# A nanobody against a DUF433 protein from Microcystis

The target, a DUF433 domain-containing protein: MKSEFPYIEFRQSPLGRQPYLKNSNLALWEVMQIAQSYALDEQKTAAHFHRPCEWVRSALLYAEAYQSEVEKAIA

The starting nanobody (VHH): QVQLQESGGGLVQAGGSLRLSCAASGSDFSFLYMGWYRQAPGKEREQVAGIFISGRTNYADSVKGRFTISRDNDTVYLQMNSLKPEDTAVYYCAAVRFSPGGLLSFRTYWGQGTQVTVSS

Modelled complex:
């Protein structure tokens, strides 16, 4: 589990525990908001944050895994 | 406003094929996940197939090997081969966006549905 998402850690926030990008003040939801404004384009998102594309890809893959767990509630 | 429009449904004989399409309209966006669900009369809606922005897919056991999902930006396709009468249902397109608001959360958009009828 921790080896699958090397850039993600959980932290306490005013809205409860949630995932953050390591070595930053960025919660995953903040990264996803920017990524969505670029239509989930990894390269444009990475350029926005001045981070490697792998950093963004890890965030997107985590969001996919998380969404997959939430999808059970849709059905 | 996000709107999903399905197309490609219809009447087909058992063993036949159909290809469903679903196009999103509205402002520029990409969905984390797009997929197909179906609902037969008197049954609950069930997941058929889905595809993530990464290209990762999932399928209901009942359609594996017969149905193939694919995606081109905000348009999703379902190739349905070797159709059986039990595939008869209304097929709904769904698309999932990240929903900003201080947490990692998602909003699901649904199409109006397209009827697929498989005769024996």
């Amino acid at each position: 589990m921790k080896s699958e998402f090397p850039y993600i850690e959980f932290r306490q926030s005013p809205l409860g525990r949630q995932p953050y990008l390591k070595n930053s003040n960025l919660a995953l939801w903040e990264v996803m908001q920017i990524a969505q404004s670029y239509a989930l384009d990894e390269q444009k998102t990475a350029a926005h944050f001045h981070r490697p594309c792998e950093w963004v890809r890890s965030a997107l893959l985590y969001a996919e895994a998380y969404q997959s767990e939430v999808e059970k509630a849709i059905a | 406003q996000v709107q999903l429009q399905e197309s490609g449904g219809g009447l087909v004989q058992a063993g036949g094929s159909l290809r469903l399409s679903c196009a999103a309209s509205g402002s520029d966006f990409s969905f984390l996940y797009m997929g197909w669900y179906r609902q037969a009369p008197g049954k609950e809606r069930e997941q058929v197939a889905g595809i993530f922005i990464s290209g990762r897919t999932n399928y209901a056991d009942s359609v594996k090997g017969r149905f193939t999902i694919s995606r081109d930006n905000d348009t999703v396709y379902l190739q349905m081969n070797s159709l059986k009468p039990e595939d008869t249902a209304v097929y709904y397109c769904a698309a999932v966006r990240f929903s900003p608001g201080g947490l990692l959360s998602f909003r699901t958009y649904w199409g109006q549905g397209t009827q697929v009828t498989v005769s024996s």

The site was mostly helical. The nanobody's CDR3 lay across target W29, M32, Q33, Q36, A63, Y66 and Q67, reaching L15 and Q18. CDR1 and CDR2 met target L40 and E64, and framework Y37 hydrogen-bonded to target E71. Numbering is sequential along each chain, not an antibody scheme.

None of these nanobodies was made or assayed; all structures and binding effects are predictions.

## The CDR3 tip and CDR1

The first candidate combined G102->P and L103->P in CDR3. The glycine backbone had hydrogen-bonded to target Q18 and W29, and the leucine had rested against L15 and Q18. It underperformed the start in silico, with no reliable binding pose. Consecutive prolines may have overconstrained the loop.

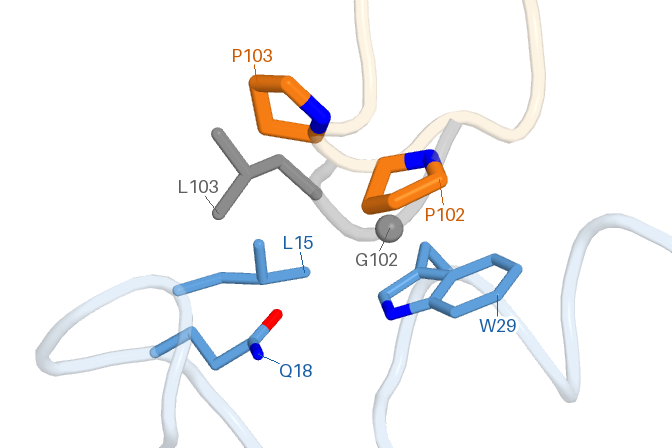
G102->P and L103->P near target L15, Q18 and W29, with old side chains gray, new ones orange and target residues blue. Here and below, any dashes link polar atoms that lie close in one sampled model; the text counts only contacts that most of the models share.

L103->G alone removed the side chain lying against target L15 and Q18. This candidate roughly matched the start in silico and was not kept. The glycine only grazed W29, and binder G102 and F98 lost their backbone hydrogen bonds. New contacts, from binder S30 to Q36 and L104 to W29, may have compensated.

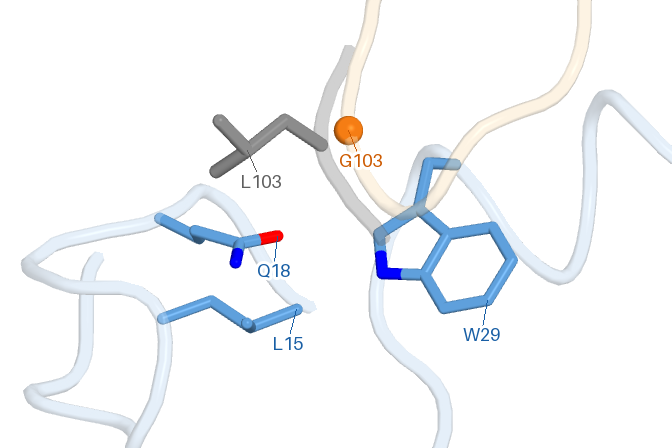
L103->G near target L15, Q18 and W29.

Next, S30->K changed a CDR1 serine touching target A39 and L40, while G102->P replaced the glycine bonded to Q18 and W29. The pair outperformed the start in silico and became the running best. K30 touched A39 and made a backbone hydrogen bond to Q36. P102 kept the bond to W29 and packed against both W29 and L15. Proline may have stiffened the loop while adding nonpolar surface, though neither substitution was tested alone.

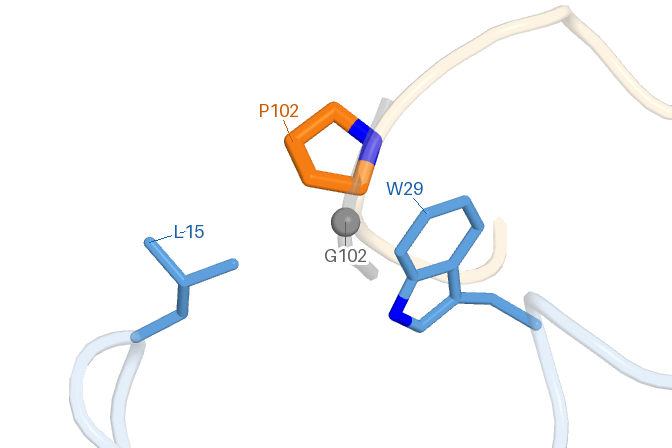
G102->P beside target L15 and W29.

## CDR2 and CDR3 along the helices

In CDR2, F52->R and S54->R replaced a ring lying against target E64 and Q67 and a serine hydrogen-bonded to E64. The candidate underperformed the running best by a wide margin in silico and had no dependable pose. Although arginine complements glutamate in charge, these long side chains may not have fitted where a ring and a small hydroxyl had.

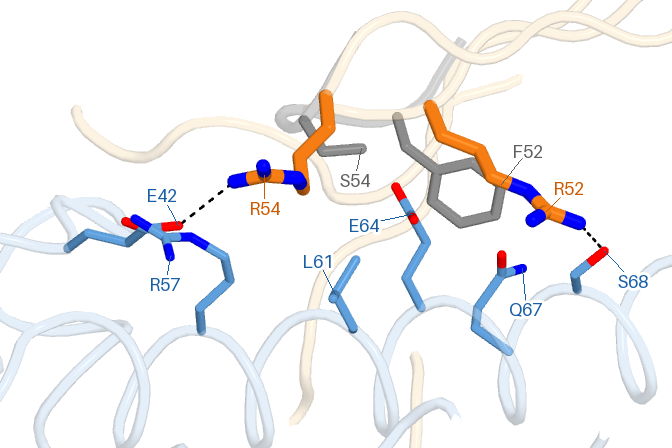
S54->R and F52->R with target E42, R57, L61, E64, Q67 and S68.

P102->L and L104->G came together in CDR3. The proline had contacted target L15 and W29; the leucine had nestled among L28, W29, M32, A63 and Y66. In silico, the result underperformed badly, and its placement was uncertain. Glycine probably left that hydrophobic patch uncovered, and both changes could have loosened the loop.

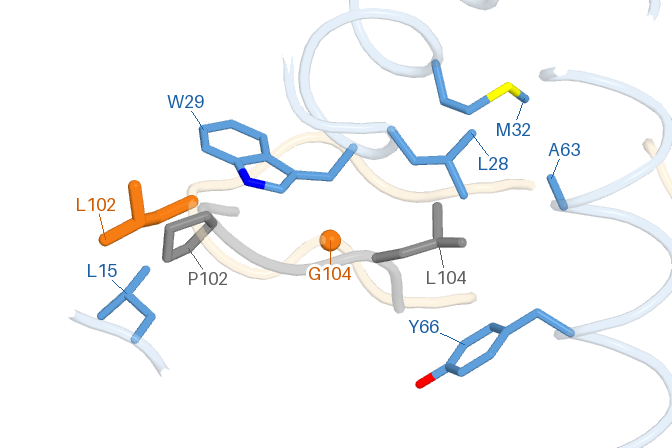
L104->G and P102->L with target L15, L28, W29, M32, A63 and Y66.

F52->W enlarged the ring on target E64 and Q67, while F98->Y added a hydroxyl to a CDR3 ring touching M32, L40 and A63. This candidate greatly underperformed in silico, yielding no trustworthy complex. Either the added bulk or a polar group in nonpolar surroundings could have been responsible.

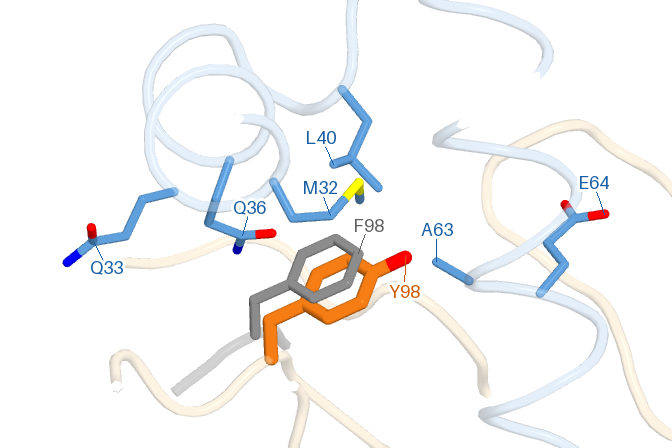
F98->Y among target M32, Q33, Q36, L40, A63 and E64.

F98->L alone changed the same ring on target M32, L40 and A63, at a residue whose backbone bonded to Q36. It outperformed the running best in silico and was carried forward. L98 packed against M32 and Q36, but the backbone bond disappeared, as did binder P102's bond to W29 and L104's contacts with L28 and W29. The contacts did not explain the gain; a smaller hydrophobic side chain may simply have fitted more easily.

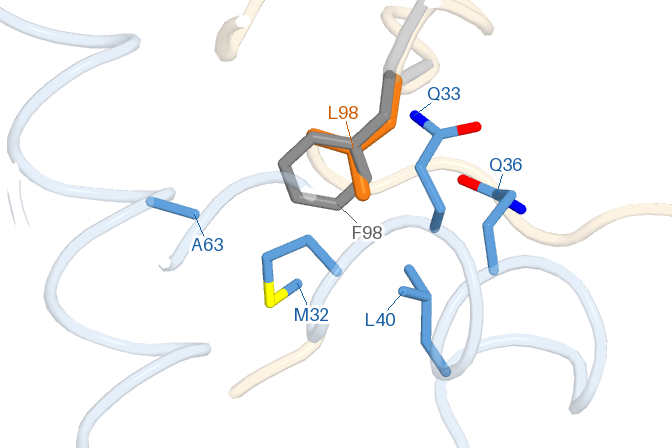
F98->L among target M32, Q33, Q36, L40 and A63.

L103->G was tried on this new background, where the leucine still touched target L15 and Q18. It finished about level in silico, so leucine stayed. Glycine again just brushed W29, suggesting that this side chain contributed little to predicted binding.

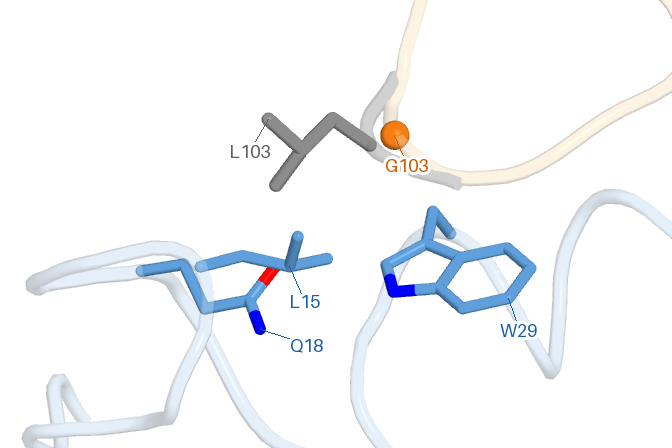
L103->G beside target L15, Q18 and W29.

R56->D reversed the charge of a CDR2 residue that formed a salt bridge with target E64 in the running best. The candidate underperformed severely in silico, with no convincing pose. This lone substitution probably turned attraction to the glutamate into repulsion.

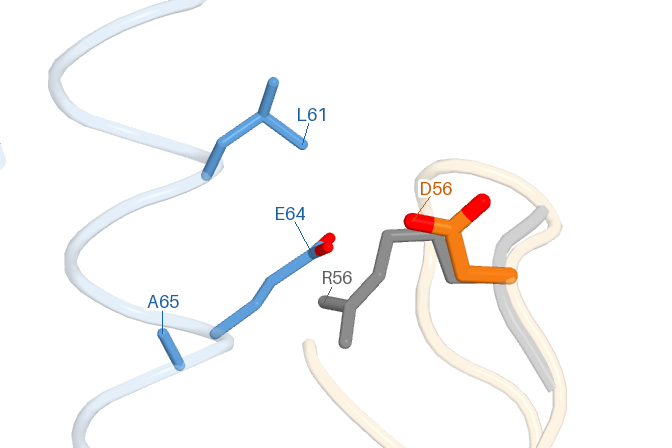
R56->D, laid onto the earlier design's pose, near target L61, E64 and A65.

## Nonpolar contacts in CDR2 and CDR3

P102->W put a large aromatic where the CDR3 proline had leaned on target W29. It underperformed in silico. W102 made a backbone hydrogen bond to W29 but lost the packing, suggesting that proline's compact shape or rigidity mattered more than size.

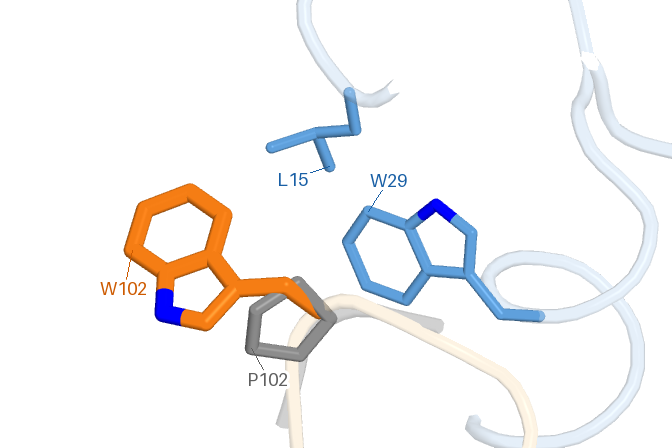
P102->W near target L15 and W29.

I53->V shortened a CDR2 side chain touching target L40 and L60. Performance in silico was essentially unchanged, and isoleucine was retained. Valine reached both leucines, so the extra methyl group appeared dispensable.

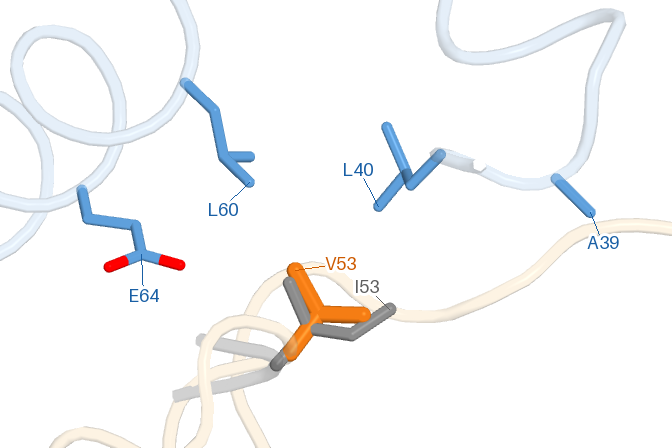
I53->V with target A39, L40, L60 and E64.

In CDR3, L104->F replaced the leucine on target M32, A63 and Y66, and F106->Y altered the ring against Y66 and Q67. Together they underperformed heavily in silico, and no pose could be trusted. Both added bulk near Y66, so crowding was plausible, though neither could be singled out.

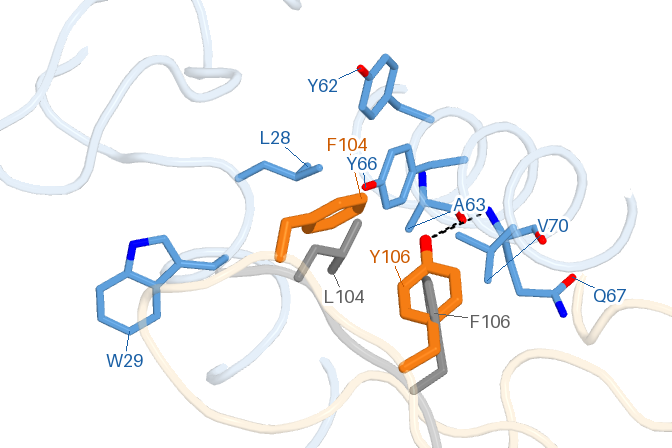
L104->F and F106->Y with target L28, W29, Y62, A63, Y66, Q67 and V70.

L98->Q and L104->M changed the CDR3 leucines contacting target M32 and Q36, and M32, A63 and Y66, respectively. This pair also underperformed by far in silico, leaving the binding mode unresolved. A polar amide may have suited M32 poorly, or flexible methionine may have fitted less snugly than branched leucine.

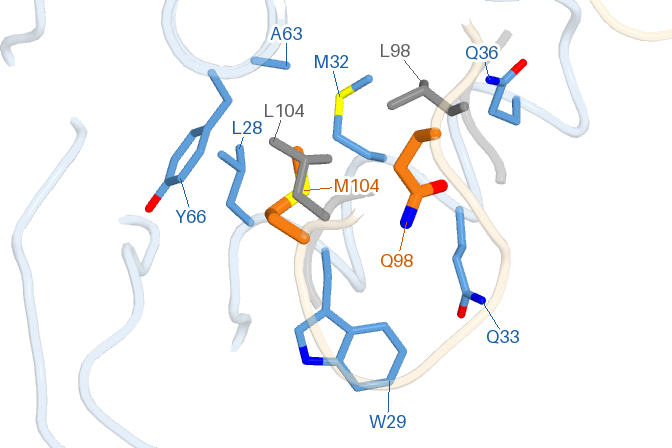
L104->M and L98->Q with target L28, W29, M32, Q33, Q36, A63 and Y66.

## CDR1 and its neighbours

F29->V shrank a CDR1 residue that scarcely reached target Q36, while F52->L removed the CDR2 ring on E64. The candidate sharply underperformed in silico and lacked a credible pose. Position 52 may have needed phenylalanine's particular shape, but every substitution there came with another, leaving the cause open.

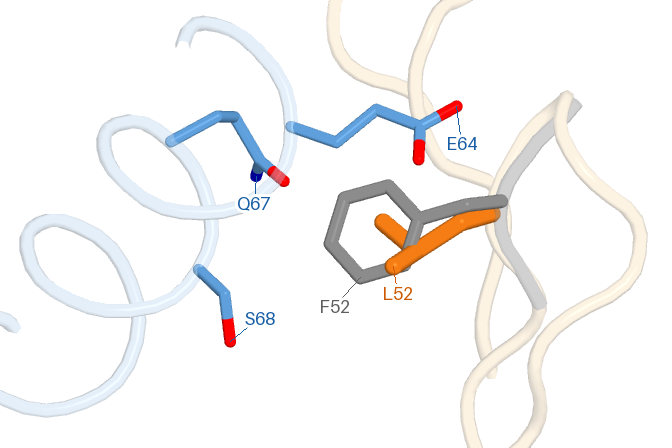
F52->L near target E64, Q67 and S68.

F31->N replaced a CDR1 ring in marginal contact with target L40, and P102->V replaced the proline on W29. In silico, the combination underperformed drastically, with no reliable placement. Losing proline's constraint would fit the tryptophan result, although F31 might also have supported its own loop.

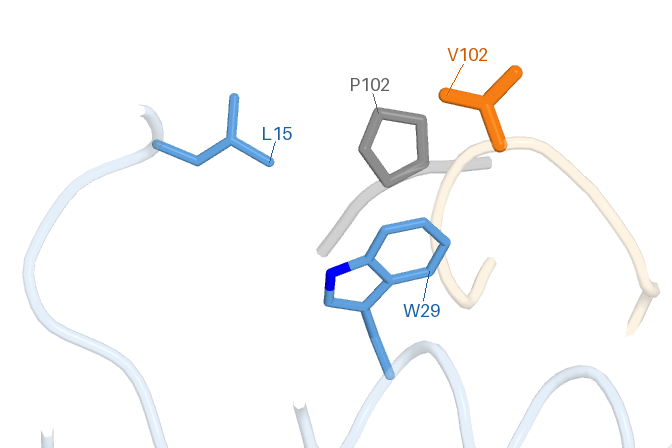
P102->V, laid onto the earlier design's pose, near target L15 and W29.

F29->T and Y33->R changed CDR1 aromatics that only skimmed target Q36 and Q67, respectively. This candidate outperformed the running best in silico and replaced it. T29 packed against Q36 and hydrogen-bonded to its backbone, while R33 hydrogen-bonded to Q67. Binder L98 regained its backbone bond to Q36 as K30 lost its own. Polar side chains probably suited these glutamines better, though the credit could not be divided.

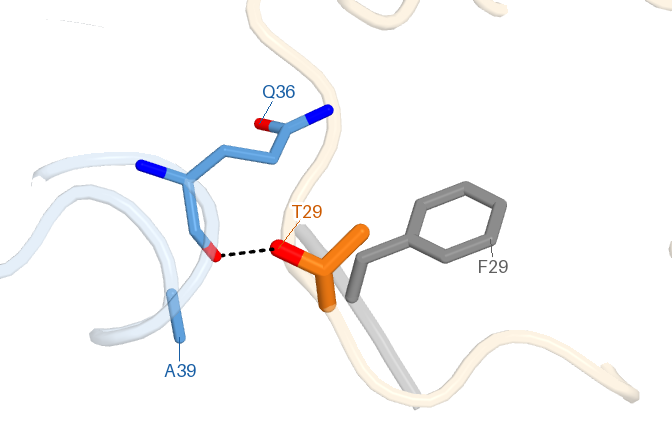
F29->T near target Q36 and A39.

## The whole interface

The overall best carried F29->T, S30->K, Y33->R, F98->L and G102->P. It far outperformed the start in silico, and its interface was predicted with confidence.

Its sequence: QVQLQESGGGLVQAGGSLRLSCAASGSDTKFLRMGWYRQAPGKEREQVAGIFISGRTNYADSVKGRFTISRDNDTVYLQMNSLKPEDTAVYYCAAVRLSPGPLLSFRTYWGQGTQVTVSS

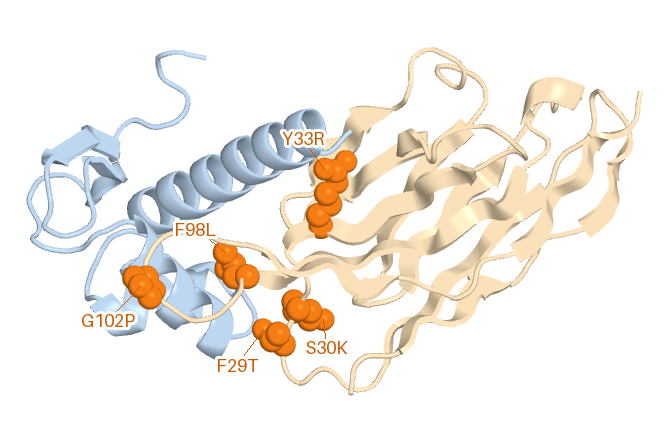
The final complex, with the target pale blue, the binder pale orange and side chains that differ from the start as orange spheres.

The predictions favored moderately sized hydrophobic side chains in CDR3: L98 on target M32, P102 on W29, and L104 among W29, M32, A63 and Y66. Binder F52 and F106, both against Q67, were retained, although the evidence for them and for L104 came only from paired substitutions. Binder position 103 tolerated glycine, and 53 tolerated valine.

Around this core, the models favored hydrogen-bonding partners: binder T29 for target Q36 and R33 for Q67, alongside the original S54 for E64 and Y37 for E71. Arginine was preferred to aspartate at binder position 56, although its salt bridge was not among the final contacts.

The predictions argued against an acidic residue near target E64 and tryptophan at binder position 102. More tentatively, they disfavored consecutive prolines at the CDR3 tip, arginines at both 52 and 54, and larger or more polar side chains in the hydrophobic core.